Researcher: The target is a DUF4143 domain-containing protein from Clostridia, possibly just one domain of it: MNATQAEMKVLIAAISALRTPAIPGEYDIHQQIALALQQAQVDFTHEYRLGPRRRIDFRAGRIGIEVKKGRPVTSQLLTQLRKYLESEDLDGMIVVTQRAVNLPATIYGKPVYLLSLNRLWGVALP

The starting design is a 66-residue minibinder: SNEEAIAVVARYVERGRRGKLTKQAYAALLEIVRELMRETRNNRRAQRELRAFERFLLRELAKFAQ

Where do they meet?

Modeller: Every structure and binding outcome discussed here is a computational prediction, not a measurement. The site includes the target's N-terminal Met1 and Asn2, a helical face running from Ala3 to Ala17, and a helix end and loop spanning Gln38 to Asp43.

On the binder's first helix, Ala5 and Val8 lie near the target's N-terminus, Arg11 and Tyr12 meet target Glu7, and Arg15 pairs with target Asp43. The binder's following loop runs past target Gln39 and Gln41, and its second helix reaches from target Ala17 to Met1. Each mutant is compared with the template, the best binder design so far.

Researcher: What does S1D/V8L/R15Q/E39R do?

Modeller: Predicted binding is greatly reduced, and the mutant cannot be placed reliably on the target. Gln15 lacks the charge that paired Arg15 with target Asp43, while Leu8 brings more bulk where valine met target Ala3 and Ala6. Either could matter, but four simultaneous mutations leave the cause open.

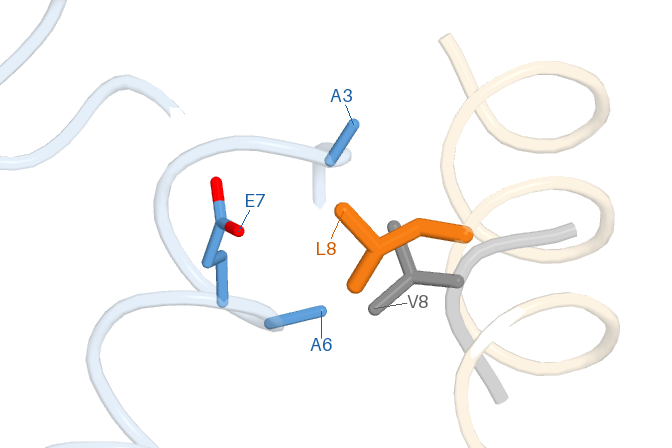
V8L near target Ala3, Ala6 and Glu7, with the old side chain gray, the new one orange and target residues blue. Dashes in these pictures mark polar contacts in a single prediction; some don't hold up in repeat predictions, and the text doesn't count them.

Researcher: How about V8I/K20Y?

Modeller: It is far inferior by the score. Ile8 rests against target Ala3 and Glu7 instead of Ala3 and Ala6, and binder Tyr12 stops packing against that glutamate. Tyr20 keeps the backbone hydrogen bond to target Gln41. These modest changes do not show which mutation is responsible.

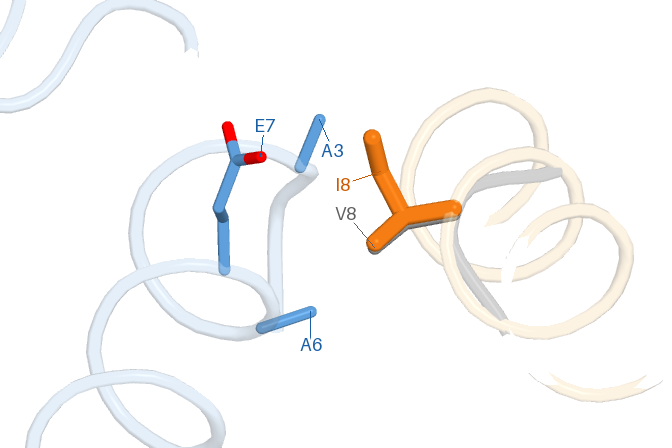
V8I beside target Ala3, Ala6 and Glu7.

Researcher: And R11Y/R15K, both on the first helix?

Modeller: The modelled interface improves, and this mutant becomes the template. Position 11 trades a salt bridge with target Glu7 for a hydrogen bond to target Asp43. Lys15 retains the salt bridge to that aspartate and lies against target Gln41, whose backbone the arginine had hydrogen-bonded. Giving the aspartate two partners may help, though neither mutation can be credited alone.

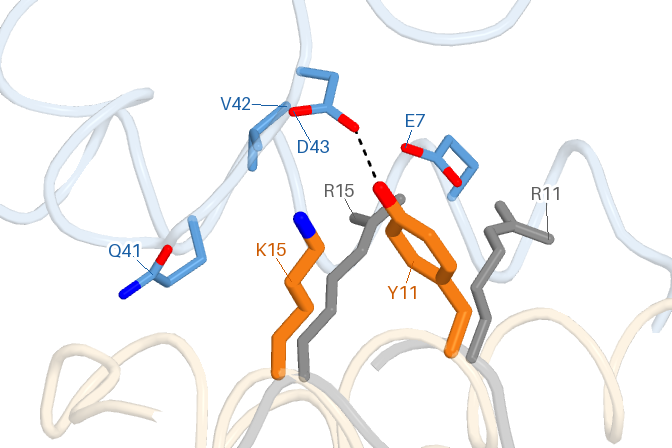
R11Y and R15K with target Glu7, Gln41, Val42 and Asp43.

Researcher: What happens with A5L alone?

Modeller: The modelled interface deteriorates sharply, leaving no dependable binding arrangement. Ala5, early in the first helix, sits against target Asn2. There is probably room for its methyl group but too little for leucine's larger, branched side chain.

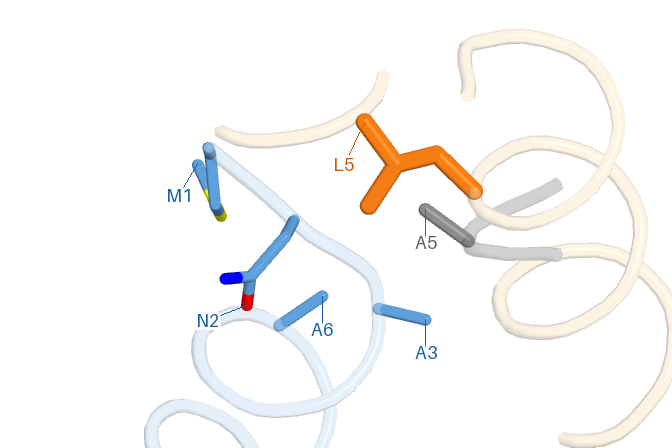
A5L next to target Met1, Asn2, Ala3 and Ala6.

Researcher: How does E4Q/Y12L/L29A/L36I fare?

Modeller: Predicted binding is much reduced, and the binder's placement becomes uncertain. In the template, Tyr12 hydrogen-bonds to target Glu7 and packs against target Glu7, Val10 and Val42, while Leu29 meets the same Val10 from the second helix. Shrinking both plausibly uncovers this hydrophobic patch. Binder Glu4 and Leu36 only graze the target, although their mutations may contribute.

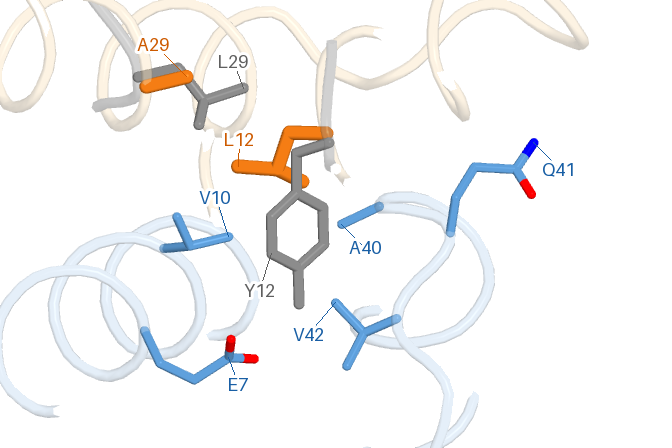
Y12L and L29A, laid onto the template's pose, with target Glu7, Val10, Ala40, Gln41 and Val42.

Researcher: What about Y12F/K15Y?

Modeller: This mutant is far inferior by the score, with no trustworthy docking. Phe12 lacks the hydroxyl for bonding to target Glu7, and Tyr15 lacks the charge for pairing with target Asp43. Such polar interactions can fix a helix's orientation, so losing both may explain the result.

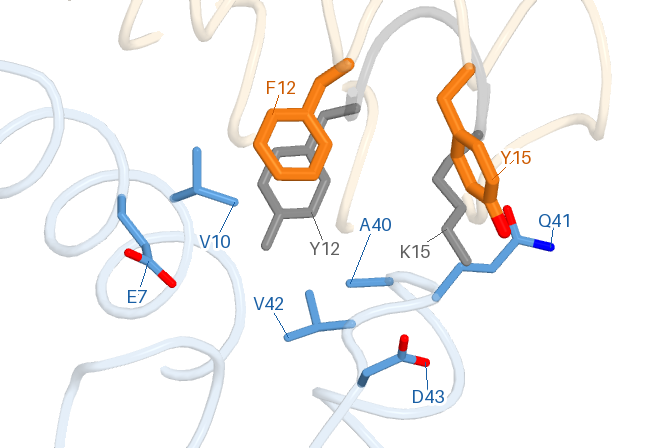
Y12F and K15Y with target Glu7, Val10 and Ala40 to Asp43.

Researcher: And K15M by itself?

Modeller: Predicted binding is strongly reduced. Met15 still lies along target Gln41, but the salt bridge to target Asp43 disappears. Binder Tyr11 also loses its bond to that aspartate, and binder Leu29 leaves target Val10. Since methionine approximates lysine's shape without its charge, the positive charge appears to be what matters.

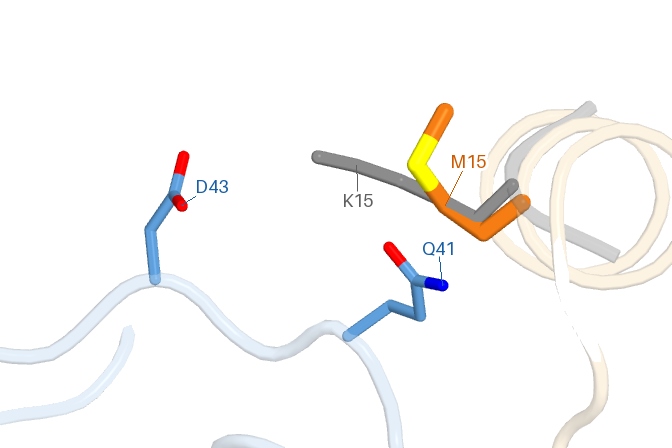
K15M beside target Gln41 and Asp43.

Researcher: What comes of E4R/K15D/A25S/I32L?

Modeller: The modelled interface deteriorates greatly. Asp15 loses the salt bridge and puts a negative charge near target Asp43, a likely but unisolated cause. Leu32 keeps isoleucine's contacts with target Met1, Ala6 and Lys9, while Arg4 and Ser25 remain marginal. Binder Glu35 gains a salt bridge to target Lys9, but binder Thr22 and Leu29 lose their packing.

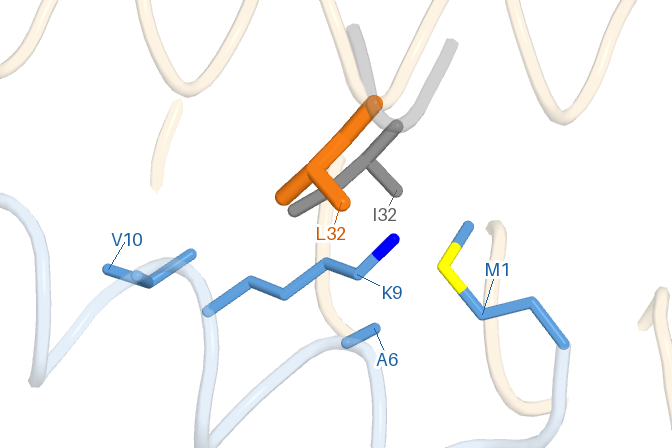
I32L among target Met1, Ala6, Lys9 and Val10.

Researcher: How does K20R/L21K/A25I/E35D compare?

Modeller: Predicted binding is essentially unchanged, so the template stays. In the loop, Lys21 replaces leucine's packing with hydrogen bonds to target Gln41 and the backbone of target Ala40. The larger Ile25 reaches target Ala13, Ala14 and Ala40, and Asp35 still touches target Met1. However, Arg20 has no lasting contact and binder Thr22 leaves target Gln39, so gains and losses may cancel.

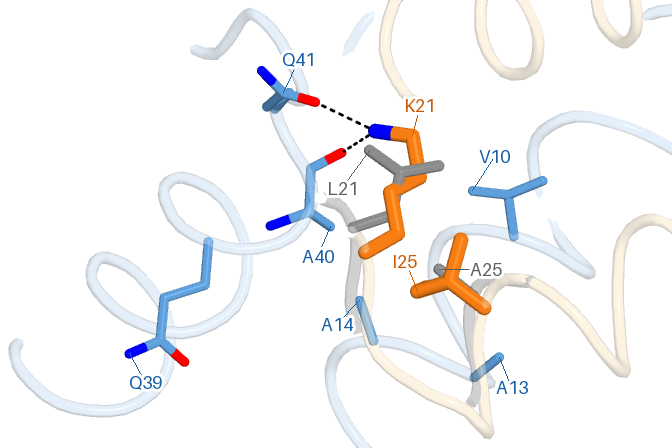
A25I and L21K with target Val10, Ala13, Ala14 and Gln39 to Ala40 and Gln41.

Researcher: What does L36F do on the second helix?

Modeller: It makes the design far inferior by the score. Phe36 presses against target Met1, which leucine only brushed, and binder Glu35 pairs with target Lys9. Meanwhile, binder Leu29 loses target Val10 and binder Ile32 loses target Ala6. The ring may gain its own contact by disturbing how the rest of the binder sits.

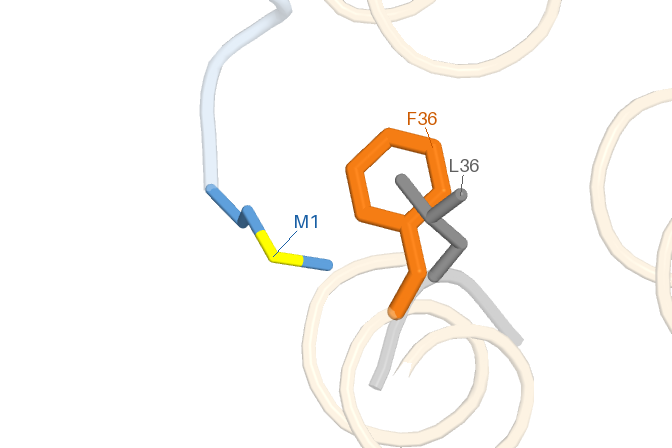
L36F beside target Met1.

Researcher: And G19R, in the loop?

Modeller: Predicted binding is improved, and the mutation is carried forward. The template's glycine scarcely reaches target Gln41, whereas Arg19 packs against it and hydrogen-bonds to it through the binder backbone. No salt bridge appears, so the benefit probably comes from added contact surface or a less flexible loop.

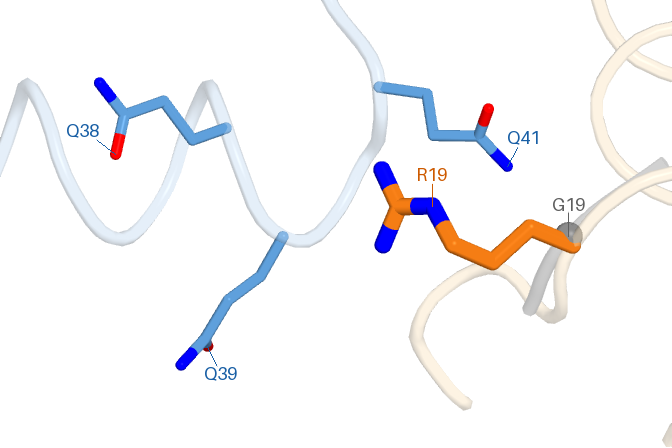
G19R near target Gln38, Gln39 and Gln41.

Researcher: What is the effect of Y11R/T22P/Q24P/E31D?

Modeller: The mutant is superior by the score and becomes the template. Arg11 returns, exchanging the bond to target Asp43 for the original salt bridge with target Glu7. Pro22 keeps threonine's contact with target Gln39 and adds target Ala40, which binder Leu21 now meets too. Pro24 lies against target Ala13 and Ala17 as glutamine did, and position 31 has no persistent contact either way. Prolines restrict the backbone and may steady the turn into the second helix, but their share is not isolated.

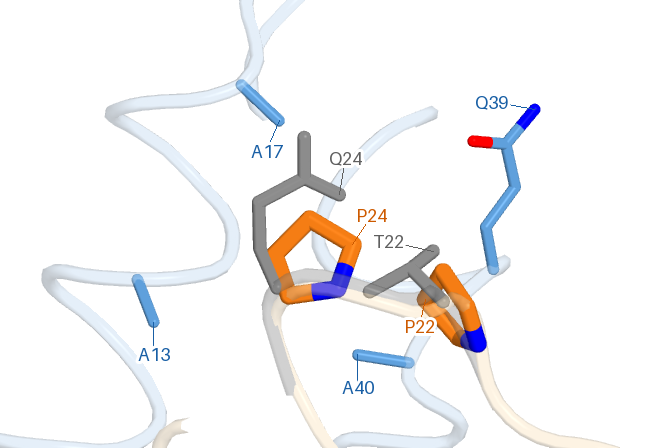
Q24P and T22P with target Ala13, Ala17, Gln39 and Ala40.

Researcher: How about Y12L/L36F?

Modeller: The modelled interface deteriorates, and the binder shifts. Leu12 keeps target Val10 but loses target Glu7 and Val42, while Phe36 spreads across target Met1, Ala6, Lys9 and Val10. New contacts form between the two N-termini, yet binder Ala5 leaves target Asn2 and the Lys15 backbone loses its bond to target Gln41. The added packing apparently cannot make up for these losses.

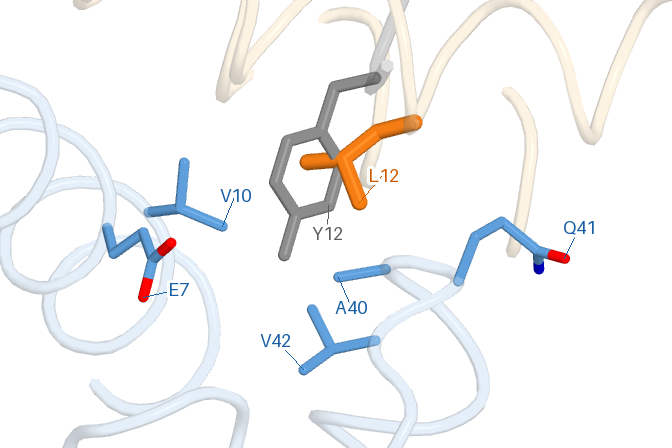
Y12L with target Glu7, Val10, Ala40, Gln41 and Val42.

Researcher: What happens with E4Q/L21Y?

Modeller: Predicted binding is reduced. Gln4 stays at the fringe near target Ala3, and Tyr21 meets target Ala40 and Gln41 as leucine did. Although the second helix gains some contacts, binder Pro22 loses target Ala40, Pro24 loses target Ala13, and binder Asn2 loses its bond to target Met1. The larger ring might displace the loop, though it is not tested alone.

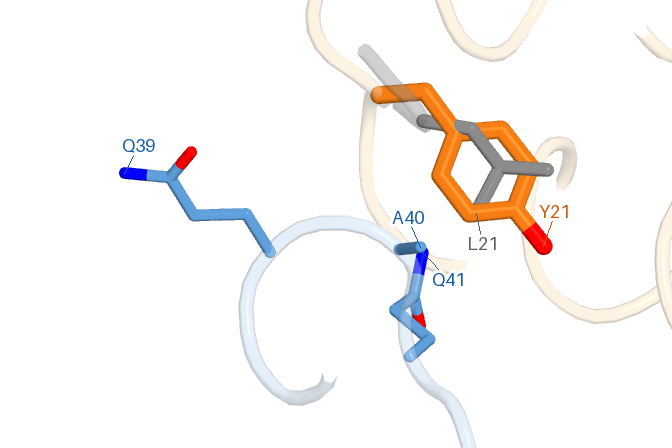
L21Y beside target Gln39, Ala40 and Gln41.

Researcher: And S1W/Y12V?

Modeller: By the score it is far inferior, and no convincing complex emerges. Valine has neither tyrosine's hydroxyl for target Glu7 nor its reach across target Val10 and Val42. That seems the likelier cause, since binder Ser1 only skims the target's N-terminus, but a bulky tryptophan there could also interfere.

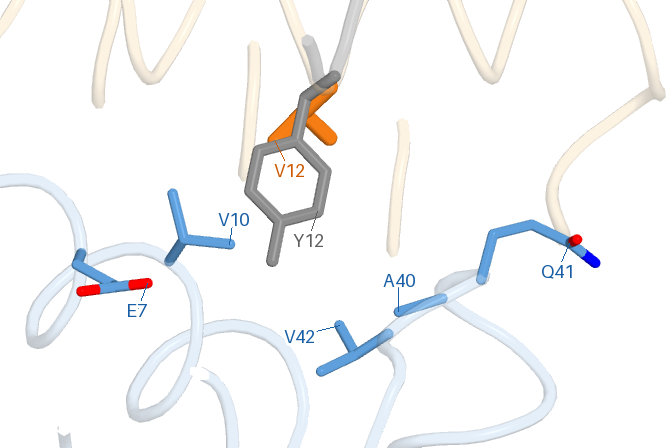
Y12V near target Glu7, Val10, Ala40, Gln41 and Val42.

Researcher: What does V8A do?

Modeller: The modelled interface deteriorates severely. Val8 fits against target Ala3 and Ala6, whereas Ala8 loses both and only grazes target Glu7. Those small alanines present a shallow surface, which a lone methyl group is probably too short to reach.

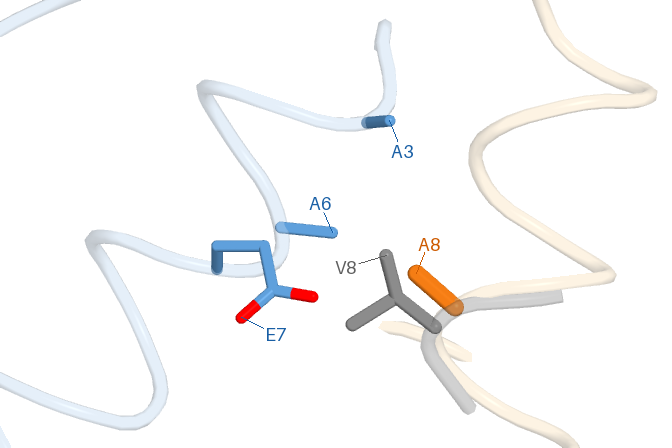
V8A with target Ala3, Ala6 and Glu7.

Researcher: How does E39R fare alone?

Modeller: Predicted binding is about the same, and the template keeps Glu39. Arg39, on the second helix, loses the hydrogen bond to the backbone of target Met1 but still lies against that residue. Binder Asn2 and Leu36 gain contacts with the same methionine. The glutamate's bond therefore looks replaceable.

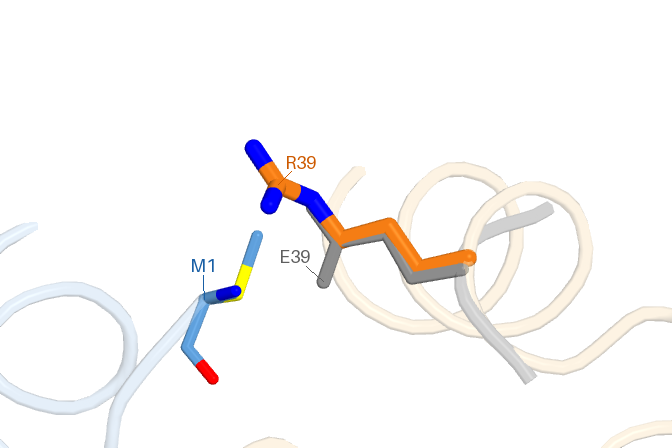
E39R next to target Met1.

Researcher: And V8I on its own?

Modeller: The modelled interface holds roughly level, so Val8 stays. Ile8 preserves the packing against target Ala3 and Ala6, although binder Tyr12 no longer packs against target Glu7. This casts suspicion on K20Y in the earlier V8I/K20Y mutant, but the different templates prevent a firm conclusion.

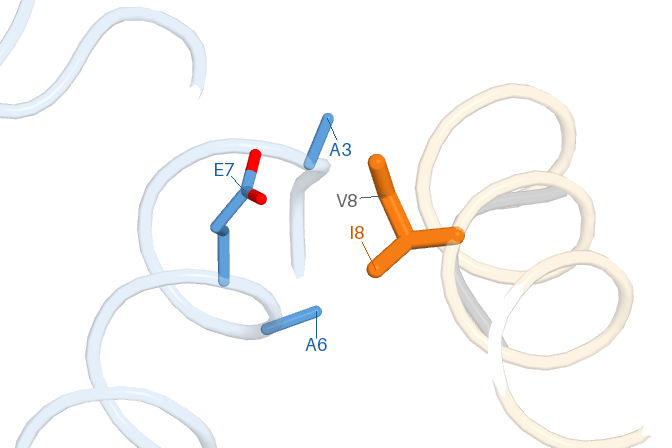
V8I alongside target Ala3, Ala6 and Glu7.

Researcher: What about K15F/A25N/A28N/E39S?

Modeller: Predicted binding is greatly reduced. Phe15 touches target Gln41 and Val42 but gives up lysine's hydrogen bonds and its salt bridge to target Asp43. Binder Arg19 also loses its bond to target Gln41, Val8 leaves target Ala6, and Ser39 makes no stable contact. Asn25 meets target Ala40 and Asn28 bonds to the backbone of target Lys9, without compensating. The missing charge at position 15 is the leading suspect, given K15M.

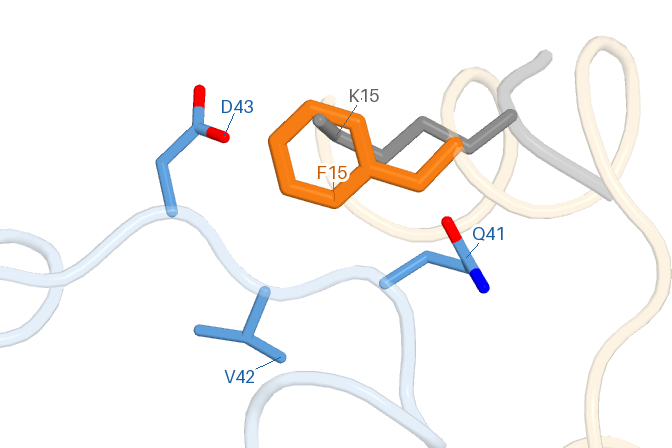
K15F with target Gln41, Val42 and Asp43.

Researcher: Which design is best overall?

Modeller: The one carrying R15K/G19R/T22P/Q24P/E31D, with position 11 back at arginine. It is far superior to the start by the score, and its interface is confidently predicted: SNEEAIAVVARYVEKGRRRKLPKPAYAALLDIVRELMRETRNNRRAQRELRAFERFLLRELAKFAQ

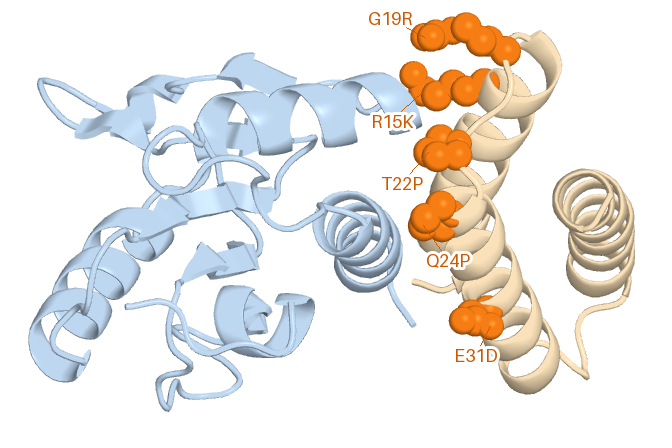
The whole final complex, with the target pale blue, the binder pale orange and side chains that differ from the start as orange spheres.

Researcher: So what does this target want from a binder?

Modeller: The predictions favor a first helix that matches both charge and shape. That means a positive residue at 15 for target Asp43, and tyrosine at 12 to bond with target Glu7 while covering target Val10 and Val42, although Tyr12 is only ever changed alongside other residues. They favor small alanine at 5 and valine or isoleucine at 8. Position 11 can engage either acidic residue, using arginine for target Glu7 or tyrosine for target Asp43.

Around target Gln39 to Gln41, they favor a loop with Arg19, Leu21 and Pro22, followed by Pro24, with the prolines supported only as part of a group. Binder Leu29 and Ile32 supply aliphatic packing along the target helix.

They disfavor a neutral or acidic residue at 15, leucine at 5, alanine at 8, phenylalanine at 36 and, less certainly, replacing Tyr12 or putting tyrosine at 20 or 21. In these models, a new contact seldom helps when established ones are lost along with it.